Substitutions in a minibinder directed at a bacterial cupin

The target was a bacterial protein with a Cupin 2 conserved barrel domain. Its binding site combined a partly hydrophobic strand surface with neighboring loops rich in glycine and dotted with charged residues.

Target sequence: MLSIVTPMVRHESEIESVEVKGEGISGVRKQILVGPNDGWQGYMRVFALEVGGNTPAHRHPWWHVNYVLEGEGTVFIDGVGHVVKAGSVAHIEGGKLHQFVNTGAVPLKFICLVPPEGDHY

The starting design was a helical minibinder of 63 residues: SDEEEQFYYIYKYYAQNPKLRPAFKIFVKRNRKFLKKLKKKAKKGKLSKKGKAALALAAKFAQ

In silico complex, binder last:
Amino acid sequence: MLSIVTPMVRHESEIESVEVKGEGISGVRKQILVGPNDGWQGYMRVFALEVGGNTPAHRHPWWHVNYVLEGEGTVFIDGVGHVVKAGSVAHIEGGKLHQFVNTGAVPLKFICLVPPEGDHY
Amino acid sequence: SDEEEQFYYIYKYYAQNPKLRPAFKIFVKRNRKFLKKLKKKAKKGKLSKKGKAALALAAKFAQ
Repeated sequence: MLSIVTPMVRHESEIESVEVKGEGISGVRKQILVGPNDGWQGYMRVFALEVGGNTPAHRHPWWHVNYVLEGEGTVFIDGVGHVVKAGSVAHIEGGKLHQFVNTGAVPLKFICLVPPEGDHY
Repeated sequence: SDEEEQFYYIYKYYAQNPKLRPAFKIFVKRNRKFLKKLKKKAKKGKLSKKGKAALALAAKFAQ
């Protein structure tokens, strides 16, 4: 029984944090909070970026929605840097070149929502 | 490439914001493999204009 094992209510400290490794990725940890295995039609993820850390520079056909929980940094979208801080929201349409960089002085933590086809790193 | 273009924009952003210089050094150090790749492409004559600019900005401000 795959999907029934997961409790309906959890604290983030109970969820596995994994280092995201790959070309062009540095200082990134990811937690998948809710996903298709829980019967939800998408992924809700939390990313934590160390100072100077970055997600990869990507384009893909699906959208992202992000909400910043802690810290500050910059999301680059098609070459334009947008400063983000706790409380900032980003809706990044499919096809845009995008990358989060912790340009701040403390850890940057944000929620990332994607459709079910969008969890590739 | 998209990666060369994006790293150029990041390096340009850091270069334009002197208060971010310590963070820039950390970013470049974390992404050393990217700089090694740029240097290899430069020797092969394959580096884009933005790739060349990124390399120059790292040399000037992140050493």

Binder helix 1 lay across target F76, L97, Q99 and V101, while helix 2 met the loops around target S26 and E50 to N54. All structures, and all gains, losses or ties in binding, came from computation rather than measurement. Each mutant was made from and compared with the parent sequence, meaning the best design up to that point. Substitutions always refer to the binder.

The first mutant, I10V, shortened a helix 1 side chain that rested on target F76 and V101. Predicted binding was essentially unchanged, and the parent sequence was kept. Valine reached both of the same residues, so the extra carbon of isoleucine appeared dispensable.

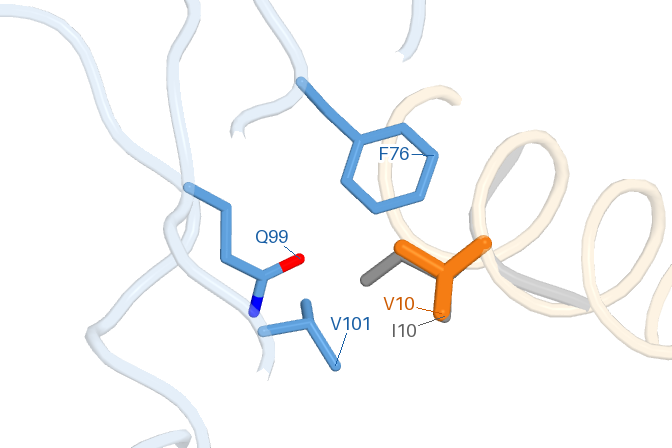
I10V is shown with the old side chain in gray, the new one in orange, and target F76, Q99 and V101 in blue. Each close-up shows one of several predicted models, with close polar atoms joined by dashes; only those that persist from model to model count as bonds in the text.

R30E+N31Q altered two neighbors on helix 2. Binder R30 lay against target S26, E50 and G52, forming a salt bridge with E50 and a hydrogen bond to the V51 backbone, while binder N31 hydrogen-bonded to target N54. The pair was computed to be unfavorable and was dropped. The mutant could not be placed reliably on the target. A glutamate facing target E50 would plausibly be repelled, although the two substitutions were not separated.

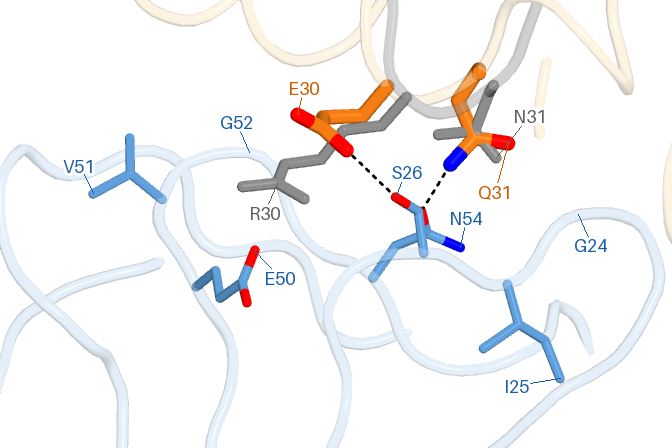
R30E+N31Q is shown beside target S26, E50, V51, G52 and N54.

In F7W+A23Q, both original residues made only glancing contact: F7 on helix 1 with target N54 and Q99, and A23 on helix 2 with target G52, T103 and G104. The modelled interaction got stronger, and this mutant became the parent sequence. Binder W7 settled against target G24 and N54, whereas Q23 only brushed target T103 to A105, and binder F27 lost its contact with target G52. The larger indole ring may have filled a gap, but either substitution could have contributed.

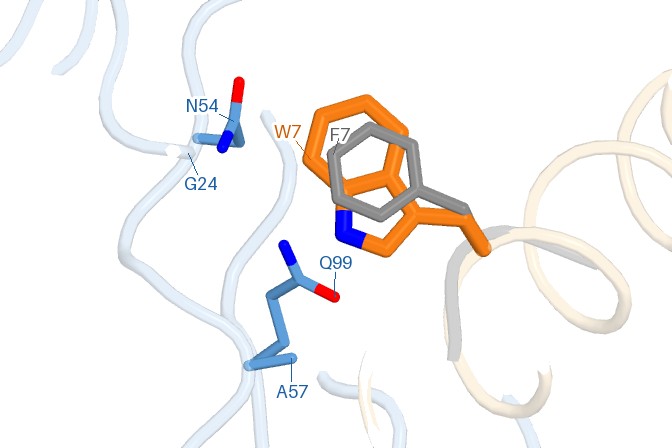
F7W is shown among target G24, N54, A57 and Q99.

E3A+Q23A removed a helix 1 glutamate lying near the like-charged target E23, along with the glutamine that grazed target T103 to A105. Predicted binding was reduced, so neither was kept. Binder A3 had no lasting contact and A23 only faint ones. Binder F27 regained target G52, but W7 lost target G24 and Y13 lost target T103. Any relief of charge repulsion was apparently outweighed.

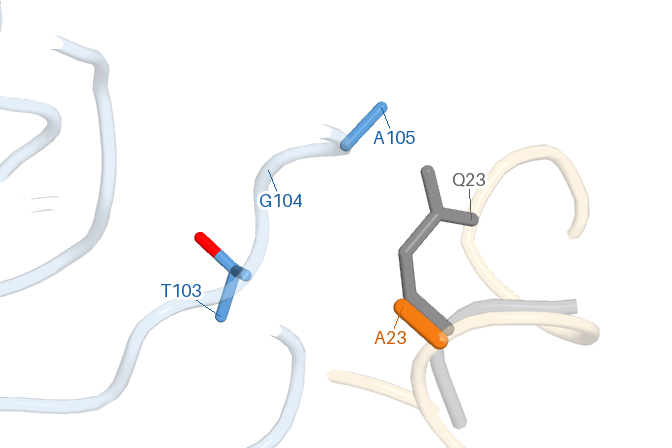
Q23A is shown next to target T103, G104 and A105.

F34I replaced a helix 2 residue that had no consistent contact with the target. The substitution was computed to be roughly neutral and was not carried forward. Isoleucine did reach target G24, but that added contact seemed to be worth little.

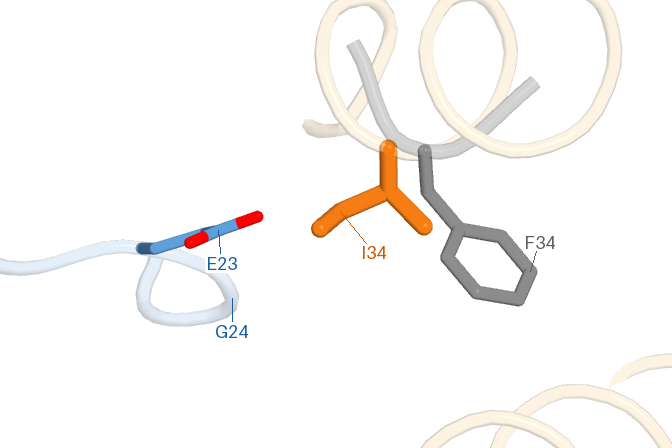
F34I is shown near target E23 and G24.

Q6M+I10V changed two helix 1 residues, the glutamine lying on target A57, L97 and Q99 and the isoleucine on target F76 and V101. Predicted binding improved, and both substitutions entered the parent sequence. Methionine kept the glutamine's packing partners and added target F76 and H98, while binder W7 gained a hydrogen bond to target Q99. Because I10V alone had been neutral, Q6M was the likelier cause, its flexible nonpolar chain presumably fitting this surface more fully.

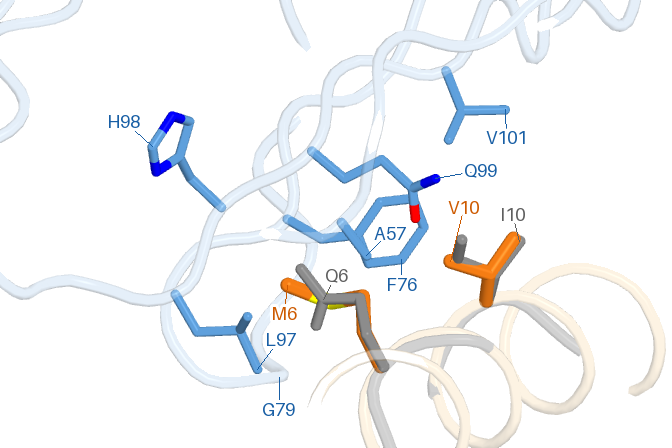
Q6M+I10V is shown against target A57, F76, L97, H98, Q99 and V101.

R30Y put an aromatic ring in place of the arginine that paired with target E50 and bonded to the V51 backbone. The modelled interaction got much weaker, and arginine stayed. Tyrosine lay along target S26, G27, G52 and G53, with hydrogen bonds to S26 and E50, but the salt bridge and the V51 bond were gone, and binder W7 left target G24. Neutral contacts seemed a poor replacement for a positive charge here.

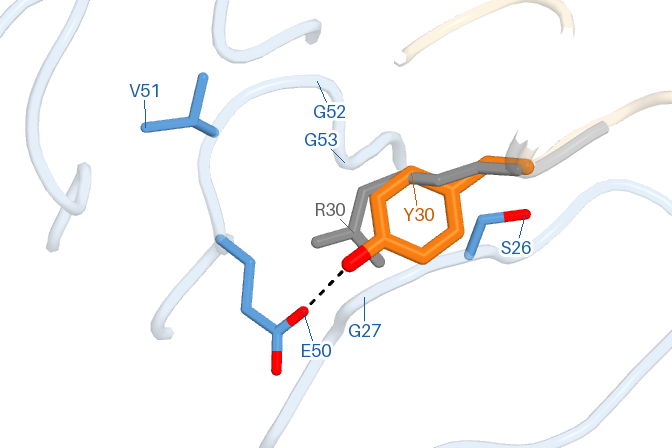
R30Y is shown with target S26, G27 and E50 to G53.

F27V+F34I exchanged two phenylalanines on helix 2, the first resting on target N54 and V101 and the second lacking a regular partner. The combination was expected to hurt binding and was set aside. Binder V27 touched target G52 and I34 touched target G24. Binder W7 moved against target N54, giving up G24 and its hydrogen bond to Q99. These shifts did not reveal whether one substitution or the pairing was responsible.

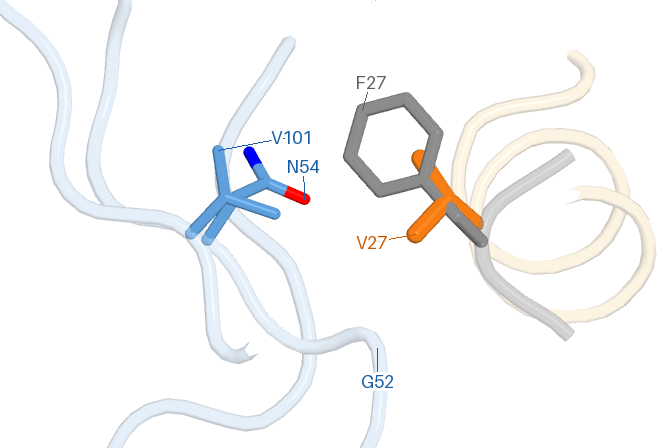
F27V is shown beside target G52, N54 and V101.

V10T+I26K introduced polar side chains where binder V10 covered target F76 and V101 and binder I26, on helix 2, leaned on target V51. Predicted binding fell sharply, and the parent sequence stood. Threonine kept target F76 and hydrogen-bonded to Q99 but lost V101, while lysine found no stable partner. Binder W7 also lost target Q99. Giving up nonpolar packing on both helices probably cost more than the new contacts returned.

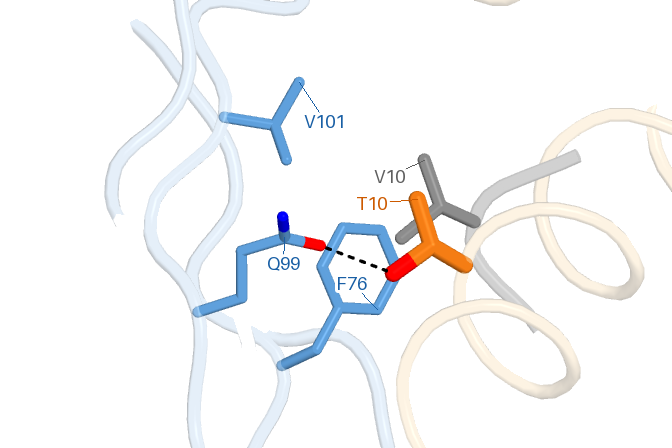
V10T is shown facing target F76, Q99 and V101.

F27V+A62G again shortened the residue on target N54 and V101, now together with a binder loop alanine that made no persistent contact. This pair was computed to be favorable and became the new parent sequence. Binder V27 sat on target G52, and W7 again traded target G24 and the Q99 hydrogen bond for N54. Binder R30 gained a hydrogen bond to target S26 and contact with G53, while packing less on E50. The smaller valine may have let the arginine settle differently, but the contacts did not clearly explain why F27V fared differently with A62G than with F34I.

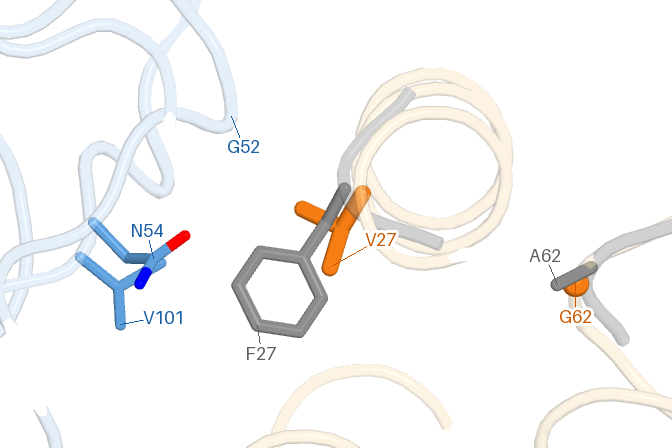
F27V+A62G is shown with target G52, N54 and V101.

Q23W+N31T changed two lightly engaged helix 2 residues, Q23 near target T103 to A105 and N31 near target N54. It was expected to hurt binding badly and was discarded. No dependable binding arrangement emerged. Tryptophan may have been too bulky beside that loop, though the threonine could also have been at fault.

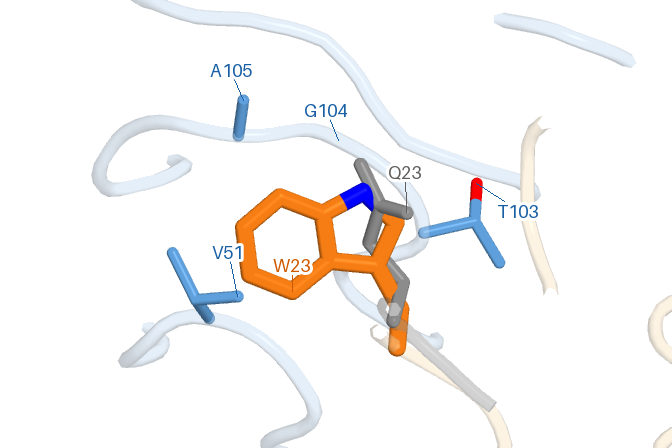
Q23W is shown near target V51, T103, G104 and A105.

Y13S+Q23D replaced a helix 1 tyrosine lying on target F76 and T103, plus the glutamine skimming target T103 to A105. Predicted binding was greatly reduced, leaving the parent sequence in place. Here too the binder's placement was uncertain. Loss of aromatic packing on target F76 was a reasonable explanation, but it could not be separated from the new negative charge.

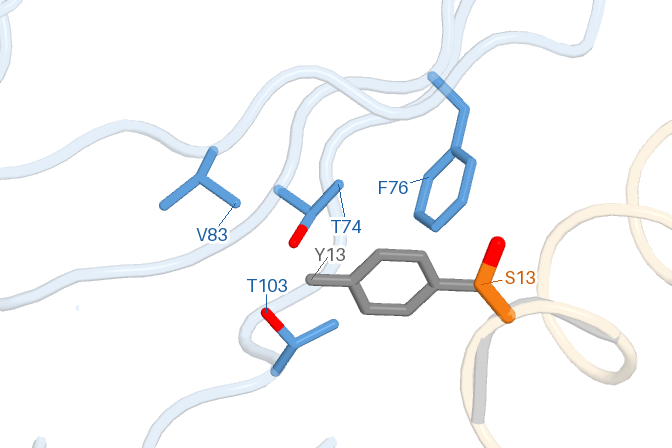
Y13S is shown with the mutant laid onto the earlier design's pose, beside target T74, F76, V83 and T103.

M6L exchanged one nonpolar residue for another at the position touching target A57, F76, L97, H98 and Q99. The substitution was computed to be strongly unfavorable, and methionine was retained. Leucine touched the same residues, so the contacts alone did not account for the result. Its branched shape may have fitted less well than the slender methionine chain.

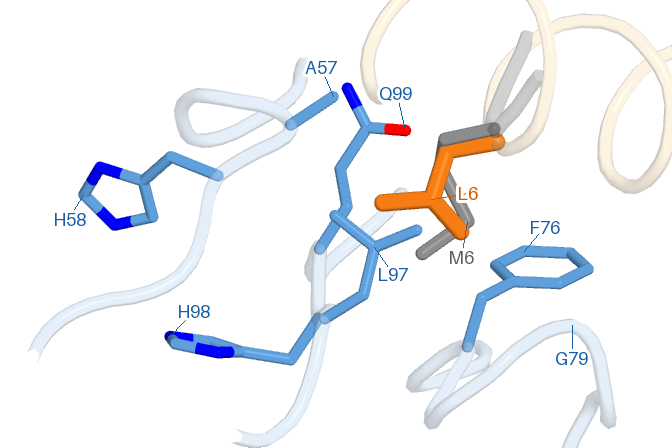
M6L is shown among target A57, F76, L97, H98 and Q99.

Q23N+V27S shortened the glutamine at the edge of target T103 to A105 and replaced the valine on target G52. The modelled interaction became far weaker, and both were rejected. Asparagine met target T103 and hydrogen-bonded to the G104 backbone, and serine stayed on target G52, but binder R30 lost target G53. The new hydrogen bond may not have repaid the loss of nonpolar bulk at binder position 27, though neither change was tested alone.

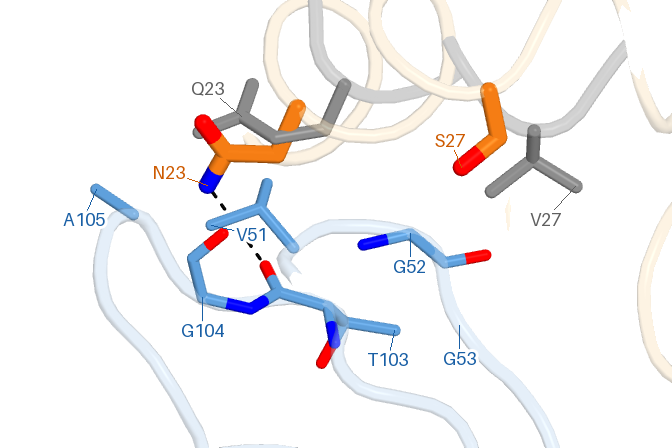
Q23N+V27S is shown with target V51 to G53 and T103 to A105.

Y14M replaced a helix 1 tyrosine that rested on target T103. The substitution was expected to help binding and joined the parent sequence. Methionine kept that contact, while binder Y13 shifted from target T103 to T74 and G81, and binder Q23 closed onto target T103. The slimmer side chain probably gave its neighbors room to pack better.

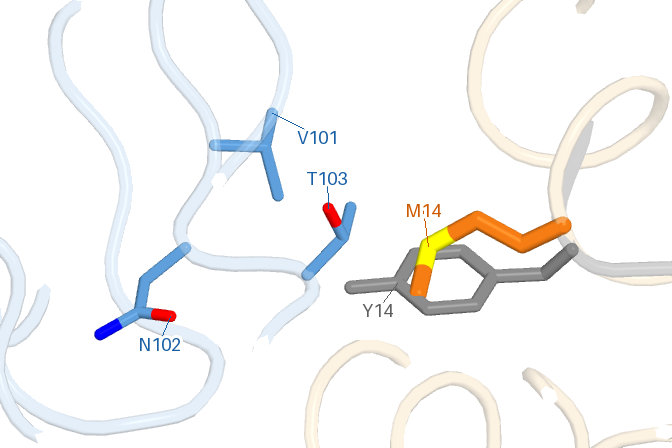
Y14M is shown beside target V101, N102 and T103.

W7F+Q23A restored two starting residues, removing the tryptophan on target N54 and Q99 and the glutamine now on target T103 and G104. Predicted binding dropped steeply, so the parent sequence was retained. Phenylalanine only grazed the target, and alanine held just target T103. Binder R30 lost target G53 and its hydrogen bond to S26, although helix 2 gained other contacts. The larger pair again seemed to fill the interface better, with their individual shares unresolved.

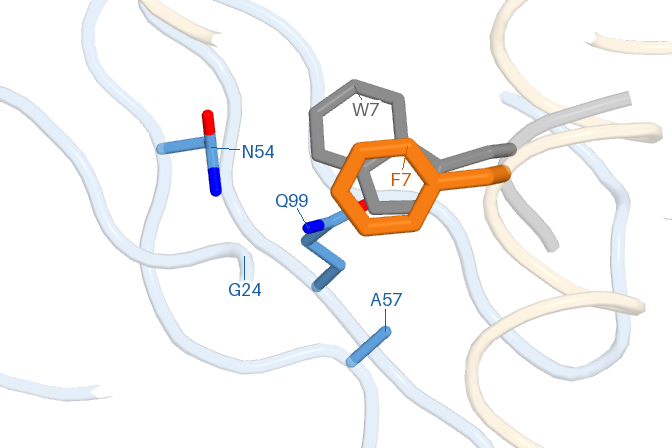
W7F is shown among target G24, N54, A57 and Q99.

D2L+E3D altered the start of helix 1, where D2 formed a salt bridge with target R59 and touched L97, and E3 lay near target E23. The pair was computed to be unfavorable and was not adopted. Leucine kept target L97, D3 had no regular partner, and binder Y13 lost target G81. The missing salt bridge was a likely cost, though both mutants that replaced binder E3 had fared worse.

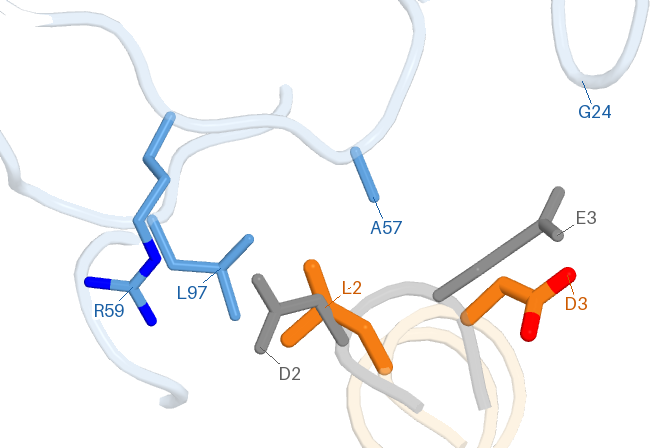
D2L+E3D is shown near target G24, A57, R59 and L97.

M14N placed a short amide where methionine lay on target T103. The modelled interaction weakened greatly, and methionine stayed. The binder shifted, with asparagine touching target F76 and hydrogen-bonding to the backbones of G79 and G81. The start of helix 1 gained contacts, but binder W7 lost target N54 and Q99, and Y9 lost target G79. Satisfying the amide may have drawn the helix away from better packing.

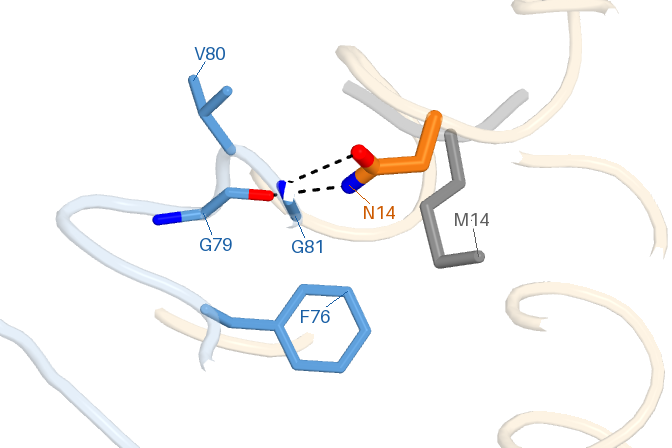
M14N is shown with the old binder laid onto the new pose, beside target F76, G79, V80 and G81.

The best design overall was Q6M+F7W+I10V+Y14M+A23Q+F27V+A62G. Its predicted binding was much improved over the start, and its interface was modelled with confidence.

Final sequence: SDEEEMWYYVYKYMAQNPKLRPQFKIVVKRNRKFLKKLKKKAKKGKLSKKGKAALALAAKFGQ

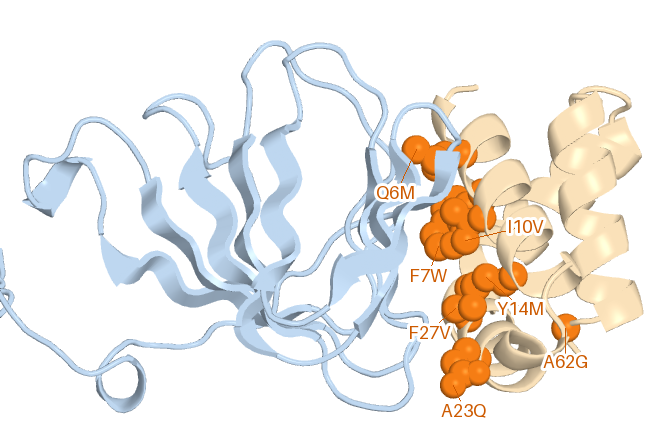
The final complex is shown with the target in pale blue, the binder in pale orange, and side chains that differ from the start as orange spheres.

Taken together, the predictions favored a largely nonpolar face on binder helix 1. That meant methionine at position 6 against target F76 and L97 to Q99, tryptophan at 7 against target N54 and Q99, valine or isoleucine at 10 over target F76 and V101, tyrosine at 13 on target F76, and methionine at 14 on target T103. On helix 2 they favored arginine at 30, paired with target E50 and bonded to the nearby loops. Glutamine at 23, isoleucine at 26, valine at 27 alongside glycine at 62, and aspartate at 2 facing target R59 were also preferred, although their support, like that for binder W7 and Y13, came only from paired substitutions.

The predictions disfavored leucine at binder position 6, asparagine at 14, loss of the positive charge at 30, and combinations that put small polar residues at 10, 13 or 27. Several such mutants gained hydrogen bonds yet lost predicted binding, suggesting that well-fitted nonpolar packing and complementary charges should not be traded for extra polar contacts at this site.